Interviewer: How does a nanobody grip a largely helical surface where greasy side chains lie among acids and bases? That is the problem at this site on DNA-directed RNA polymerase subunit beta from Nocardia amamiensis, possibly a single domain of it.

The target sequence is: MDGETRRIALRAGAVAAVTVPERLGEIVHADISRQYLLGPVIAHGSCRWTILARPDDTGALAADSDIFTVLLRAAATIVPNGGEVVLPSPGDERSGYRRWVVALRDTFRPHISTVVHSIITCSRRSGS

The starting nanobody is: QVQLAETGGGLVQPGGARTLSCAASESMKGVLFEGWYRQAPGKPRELVAEILLYDFPFYGDSLKGRFTISRDNAANTVNLQMNNLAPEDTALYYCNALILEDGKGEDYWGQGTQVTVSS

The two are predicted to dock like this:
């Protein structure tokens, strides 16, 4: 990996993650918040959000080609198992480049199926 | 073209139960959602329940706990079990499938089945 100091990262696995465009992320955030299922969310300087989630036990959603295709049309992706999720560092927080939209508070995270369902329903409504 | 057929509607007494079933006219590929919506007179159509990718059920906000959606793989049907029915549940219930075709999501709808809960 590069020699960049101050990077804080985890590997997706026991922590699932979905990346989305910021505007879609705002809509999905509101949808999940209405359901009282909101968990940690990261905003990146690239105008993308990462939503942290609990993985499904079988990996069926992450492996499904139709789910991949429909998410890709929304410019969203599930971070593959073993993939890197970069977290806000203290330096990132000060500069505003990467920040928590919803901070890590406890171990709660919505199931990845909830996040995927919200992305598809929110994208379907805006695309119709 | 896929056609969806609903069965199980009818008249029911308050507090009663009913199971709706939805069958497709042919095998479906690329199913993202399959489930049930309802529409009462003068109201917009609303989600009752749906299953993402055959396994992950989701319910309309006020309907959790009374209604249960499931797939019957042997019968190849999507079933809605409705319990403790009340007059406000009176509506035309529609089967829906969202299918990915050529990279696009396409909705398919049944004709609907009426459920009437007498007061």
């Amino acid at each position: 990996m590069d020699g960049e100091t101050r990077r804080i990262a985890l590997r997706a696995g026991a922590v699932a993650a979905v990346t989305v465009p910021e505007r879609l992320g705002e809509i999905v955030h509101a949808d999940i918040s209405r359901q009282y299922l909101l968990g940690p969310v990261i905003a990146h300087g690239s105008c993308r959000w990462t939503i942290l989630a609990r993985p499904d036990d079988t990996g069926a959603l992450a492996a499904d080609s139709d789910i991949f295709t429909v998410l890709l049309r929304a410019a969203a992706t599930i971070v593959p198992n073993g993939g890197e999720v970069v977290l806000p560092s203290p330096g990132d927080e000060r500069s505003g480049y990467r920040r928590w939209v919803v901070a890590l508070r406890d171990t709660f995270r919505p199931h990845i199926s909830t996040v995927v369902h919200s992305i598809i329903t929110c994208s379907r409504r805006s695309g119709s | 073209q896929v056609q969806l057929a609903e069965t199980g509607g009818g008249l029911v007494q308050p507090g009663g139960a009913r199971t709706l079933s939805c069958a497709a006219s042919e095998s479906m590929k690329g199913v993202l959602f399959e489930g049930w919506y309802r529409q009462a007179p003068g109201k917009p159509r609303e989600l009752v329940a749906e299953i993402l990718l055959y396994d992950f059920p989701f319910y309309g906000d006020s309907l959790k706990g009374r209604f249960t959606i499931s797939r019957d793989n042997a019968a190849n049907t999507v079933n809605l079990q409705m319990n403790n029915l009340a007059p406000e549940d009176t509506a035309l219930y529609y089967c829906n499938a969202l299918i990915l075709e050529d990279g696009k999501g396409e909705d398919y709808w049944g004709q609907g089945t009426q459920v009437t809960v007498s007061s």

Designer: It has to cover the nonpolar patches while giving nearby charges suitable partners. The target offers Leu61, Ile67, Val70 and Ile120, alongside acidic Asp64 and Asp66, basic Arg34, Arg73 and Arg124, and polar His117. Numbering runs sequentially along each chain, without an antibody scheme. Every structure here is a prediction, and the binding outcomes are computed from those structures rather than measured. Each step is compared with the reference, the best design so far.

Interviewer: The first step changes the binder's CDR2, Glu50 to Leu and Leu53 to Lys. What happens?

Designer: The pair ranks lower, so the start remains the reference. Glu50 hydrogen-bonds to target His117, and Leu53 rests against target Leu61, Asp64 and Ile67. Leucine cannot make that hydrogen bond, but the variant has no reliable placement on the target, and neither edit can be singled out.

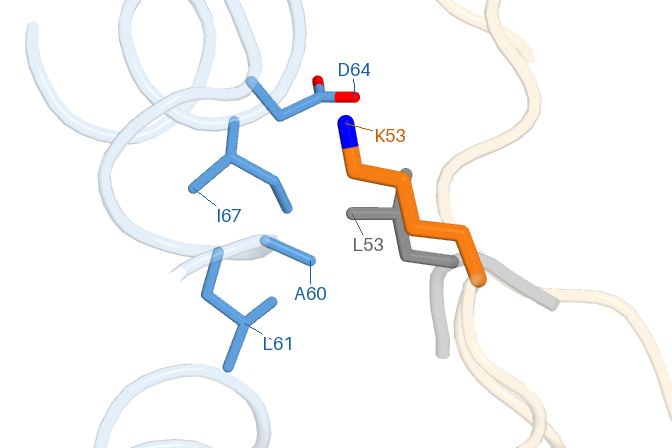
Binder Leu53 to Lys, overlaid on the earlier pose near Leu61, Asp64 and Ile67, with the old side chain gray, the new one orange and target residues blue. Dashes in these pictures mark polar contacts in a single prediction; only those that persist from model to model count as bonds in the text.

Interviewer: What about Glu50 to Ser, with Gly103 to Leu in CDR3?

Designer: Predicted binding is stronger, and both edits enter the reference. The shorter serine still hydrogen-bonds to target His117. Leu103 leans on target Thr69, where glycine offers a backbone hydrogen bond to Arg73. Elsewhere, binder Tyr54 gains contact with target Ala60 and Leu61, while binder Phe33 and Leu53 lose some packing. This step alone cannot divide the credit.

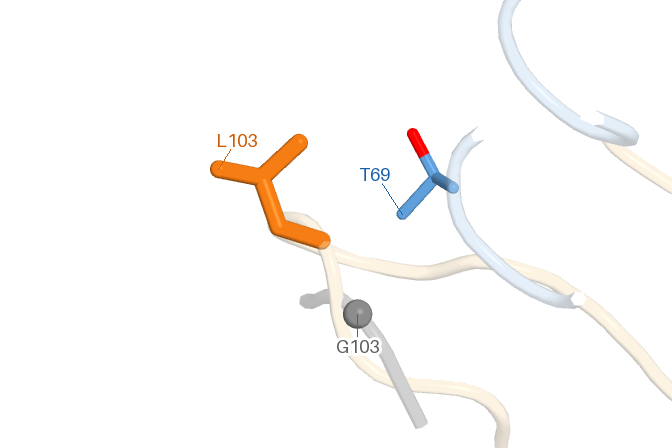
Binder Gly103 to Leu, beside target Thr69.

Interviewer: And changing Ser50 to Glu, with Leu103 still present?

Designer: That is predicted to be severely damaging. Serine's hydrogen bond to target His117 gives way to a complex too uncertain to interpret. Ser50 therefore matters in this background, and it stays. Glutamate makes that bond in the starting design, so I infer that size or charge counts as well.

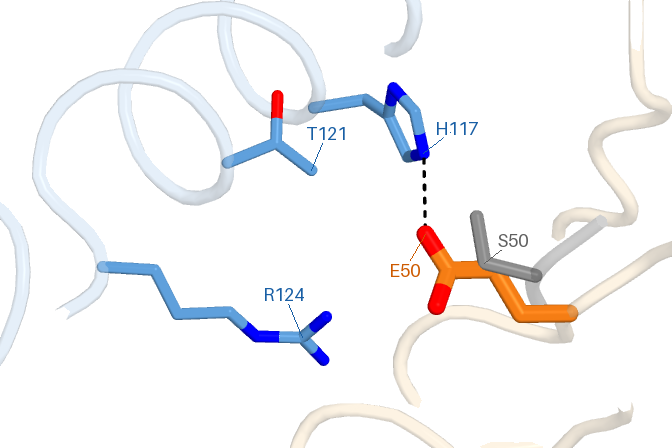
Binder Ser50 to Glu, near target His117, Thr121 and Arg124.

Interviewer: How does Leu98 to Tyr fare in CDR3?

Designer: It is expected to help, and joins the reference. Leucine touches target Arg124, while tyrosine reaches Ile120 too. A broad ring plausibly suits the space between a nonpolar side chain and arginine's long stem. Binder Phe33 also regains target Ile120, though binder Leu52 slips away from Val116 and His117.

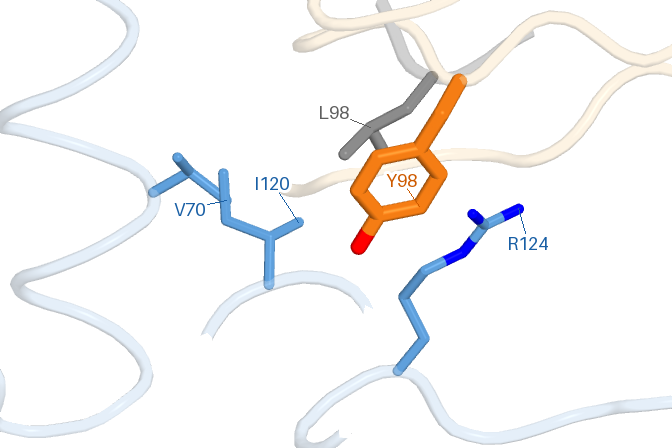
Binder Leu98 to Tyr, among target Val70, Ile120 and Arg124.

Interviewer: Take Phe56 to His, in CDR2.

Designer: It ranks far lower, so Phe56 stays. Phenylalanine lies against target Leu61, His111 and Ser113. Histidine keeps Ser113 and finds a hydrogen bond to Asp57, but leaves Leu61 and His111. The new polar contact apparently cannot repay the lost nonpolar cover.

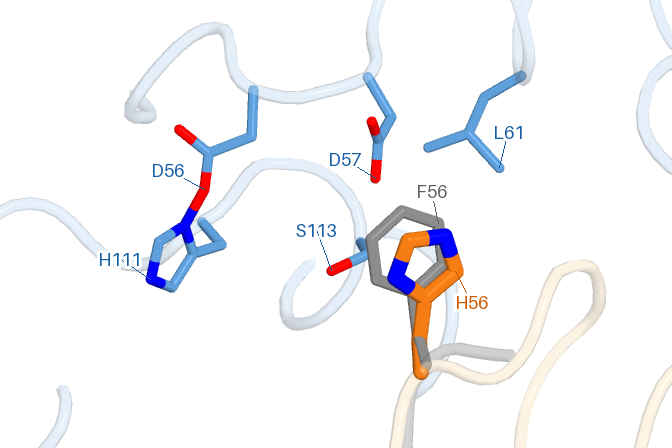
Binder Phe56 to His, near target Asp57, Leu61, His111 and Ser113.

Interviewer: Suppose Phe58 to Leu in CDR2 comes with Leu100 to Tyr in CDR3.

Designer: Predicted binding is much weaker, and neither is kept. In the reference, Phe58 covers target Ser113, Thr114 and His117, and Leu100 meets target Asp66 and Thr69. The variant has no dependable pose, so the cause could be the ring removed, the ring added, or both.

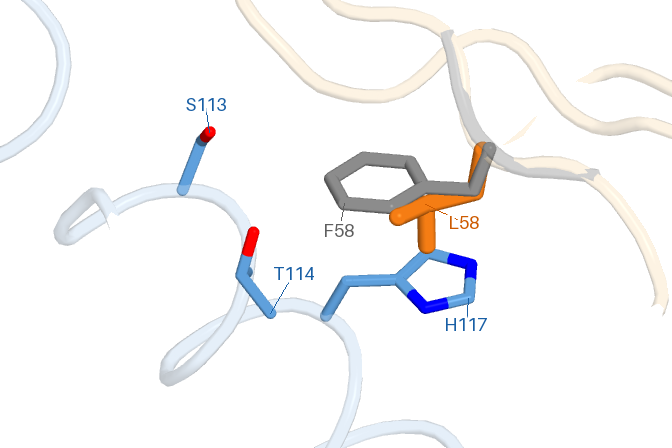
Binder Phe58 to Leu, overlaid on the earlier pose beside target Ser113, Thr114 and His117.

Interviewer: What does Asp55 to Asn do in CDR2?

Designer: It is expected to hurt badly, and is dropped. Neither residue keeps a steady hold on the target. Yet its binder neighbor Tyr54 loses its packing on target Ala60 and Leu61 and its hydrogen bond to Asp64, while Leu52 and Leu53 gain some contact. Aspartate may help shape the loop, although direct contacts do not explain the result.

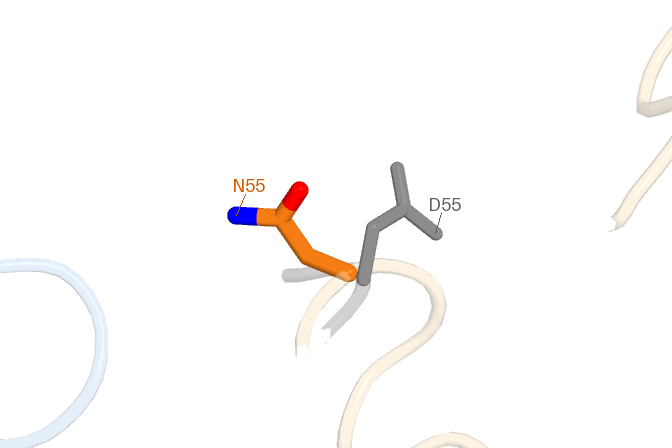
Binder Asp55 to Asn, with no target residue near enough to draw.

Interviewer: And Leu53 to Lys on its own?

Designer: This edit is predicted to be advantageous, and is carried forward. Leucine at this stage touches target Ile67. Lysine instead lies along Asp64 and forms salt bridges with Asp64 and Asp66, so its positive charge seems well matched to that acidic patch. This casts suspicion on Leu50 in the first step, though the backgrounds differ.

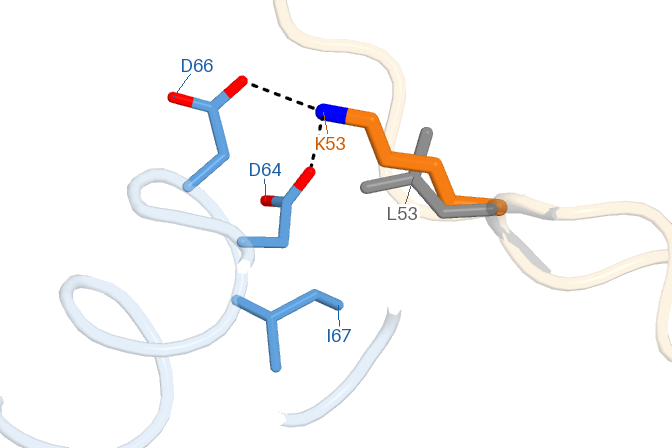
Binder Leu53 to Lys, near target Asp64, Asp66 and Ile67.

Interviewer: What follows from Phe58 to Gly?

Designer: The design ranks lower, and the reference stands. With no side chain, the position gives up target Ser113, Thr114 and His117. Binder Leu52 and Tyr54 also leave target Leu61. New contacts appear elsewhere, including Leu52 with target His117, but they seem not to replace the ring.

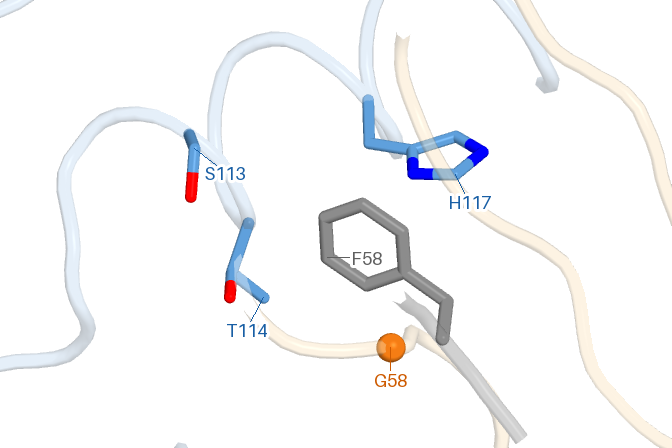
Binder Phe58 to Gly, facing target Ser113, Thr114 and His117.

Interviewer: And Phe58 to Tyr?

Designer: Predicted binding is weaker, so phenylalanine remains. Tyrosine retains target Thr114 and His117, reaches Ser118, and hydrogen-bonds to Asp31 and Gln35. However, it loses Ser113, and binder Lys104 comes off target Arg73. Accommodating the hydroxyl may shift the fit, so extra hydrogen bonds need not mean a better interface.

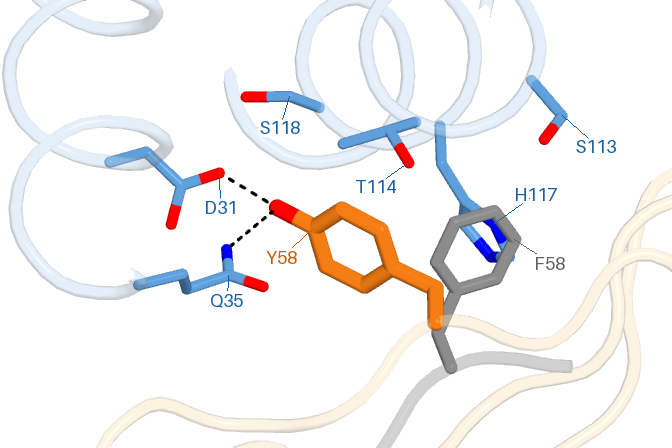
Binder Phe58 to Tyr, among target Asp31, Gln35, Ser113, Thr114 and His117.

Interviewer: How about Ser50 to Thr, together with Asp107 to Arg in CDR3?

Designer: The combination is expected to hurt, and both are discarded. Threonine preserves the hydrogen bond to target His117. Asp107 has a salt bridge with target Arg124, whereas Arg107 puts a positive charge beside it. Repulsion is the likelier cause, though threonine's added methyl is not tested separately.

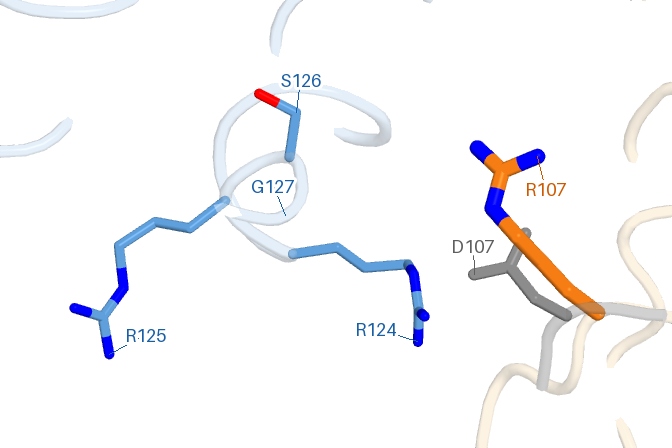
Binder Asp107 to Arg, near target Arg124 and Arg125.

Interviewer: In CDR1, what comes of Gly30 to His and Phe33 to Leu?

Designer: Together they rank higher and make the new reference. Glycine only grazes target Asp66, while histidine presses against it and supplies a hydrogen bond. Leu33 keeps target Ile120 but gives up phenylalanine's contacts with His117 and Arg124, and binder Leu32 gains target Ile67. A better partner for Asp66 is an appealing explanation, but the edits share the credit.

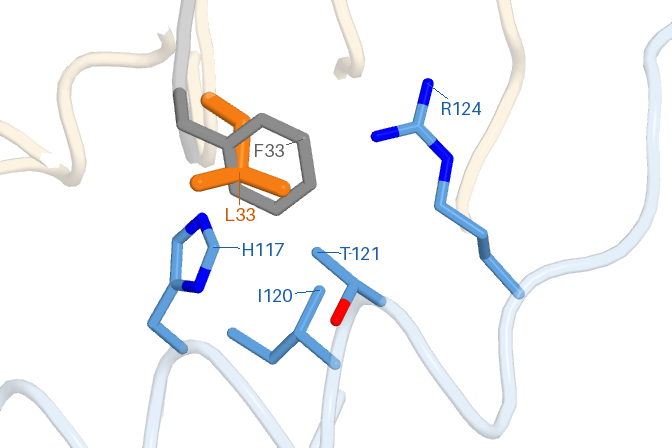
Binder Phe33 to Leu, near target His117, Ile120 and Arg124.

Interviewer: What about Leu103 to Ile?

Designer: It is predicted to be tolerated, ranking about the same, so Leu103 stays. Both isomers touch target Thr69. The backbone hydrogen bond that Leu103 makes to target Arg73 in this reference is absent with isoleucine, which suggests it adds little.

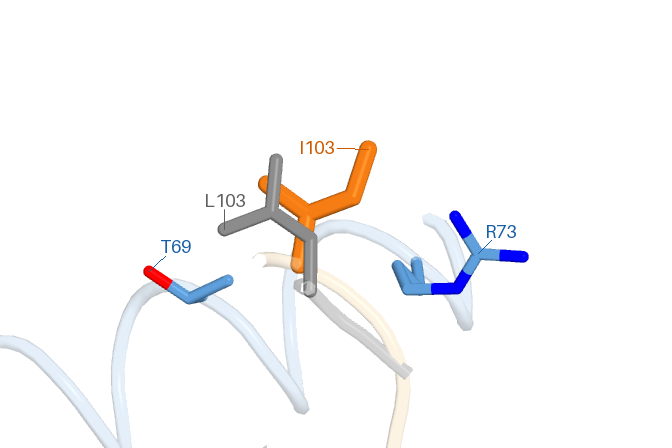
Binder Leu103 to Ile, beside target Thr69 and Arg73.

Interviewer: And Phe58 to Ile?

Designer: It ranks much lower and is not kept. Isoleucine touches target His117 and Ser118 but abandons Ser113 and Thr114. Despite some gains elsewhere, binder Leu52 loses target Leu61 and Ser113, and binder Tyr54 loses Ala60. Since glycine and tyrosine also fall short, I infer that this spot prefers phenylalanine's particular flat shape.

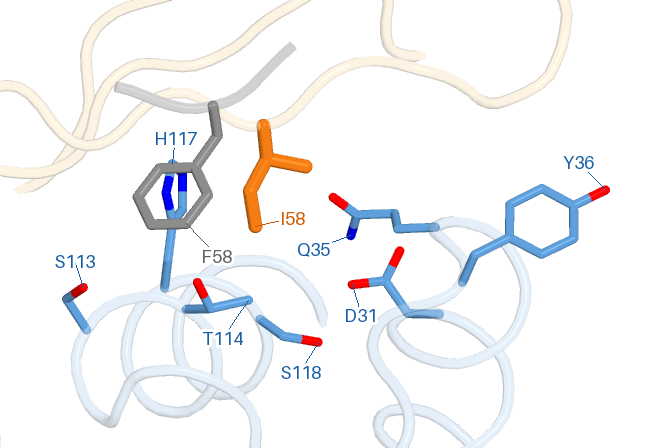
Binder Phe58 to Ile, near target Ser113, Thr114, His117 and Ser118.

Interviewer: What is the effect of Leu52 to Pro, in CDR2?

Designer: Predicted binding is far weaker, so leucine is retained. Leu52 spans target Leu61, Ser113 and Val116, while proline meets only His117. Binder Ser50 also loses its hydrogen bond to His117, and binder Phe56 leaves Leu61. Proline's shorter reach and constrained backbone probably unsettle the loop.

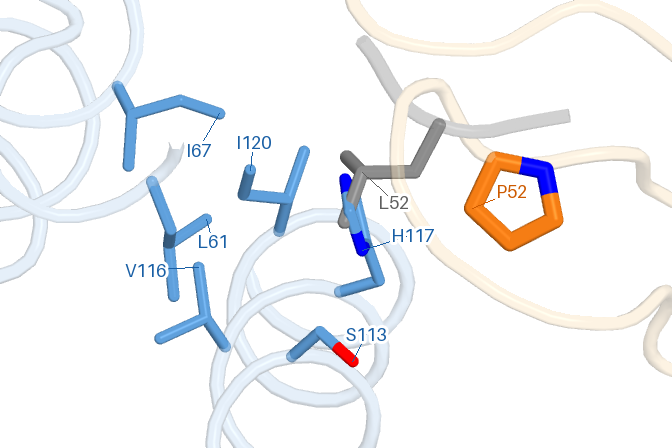
Binder Leu52 to Pro, among target Leu61, Ser113, Val116 and His117.

Interviewer: Which design is best overall?

Designer: The reference carrying Gly30 to His, Phe33 to Leu, Glu50 to Ser, Leu53 to Lys, Leu98 to Tyr and Gly103 to Leu. It ranks far higher than the start, and its interface is predicted with confidence.

Its sequence is: QVQLAETGGGLVQPGGARTLSCAASESMKHVLLEGWYRQAPGKPRELVASILKYDFPFYGDSLKGRFTISRDNAANTVNLQMNNLAPEDTALYYCNAYILEDLKGEDYWGQGTQVTVSS

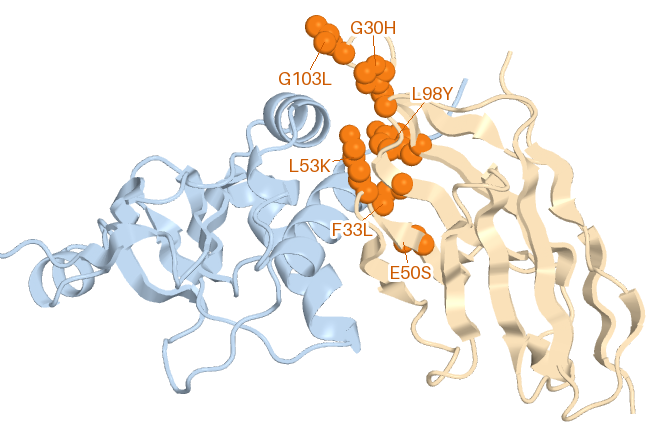
The whole final complex, with the target pale blue, the binder pale orange and side chains that differ from the start as orange spheres.

Interviewer: So what does this target want from a binder?

Designer: The predictions favor a nonpolar core in CDR2, with binder Leu52 and Phe56 over target Leu61 and Phe58 against target Ser113, Thr114 and His117. They favor small, polar Ser50 toward target His117, positive Lys53 toward Asp64 and Asp66, and aromatic Tyr98 across Ile120 and Arg124. Binder Asp107 appears to suit target Arg124, His30 and Leu33 are supported as a pair, and position 103 accepts leucine or isoleucine.

They argue against glutamate at binder position 50, proline at 52, histidine at 56, any tested replacement for Phe58, and probably a positive charge facing target Arg124. They also favor keeping binder Asp55, which seems to matter without a steady target contact. Here, new polar contacts are expected to help when the surrounding packing survives.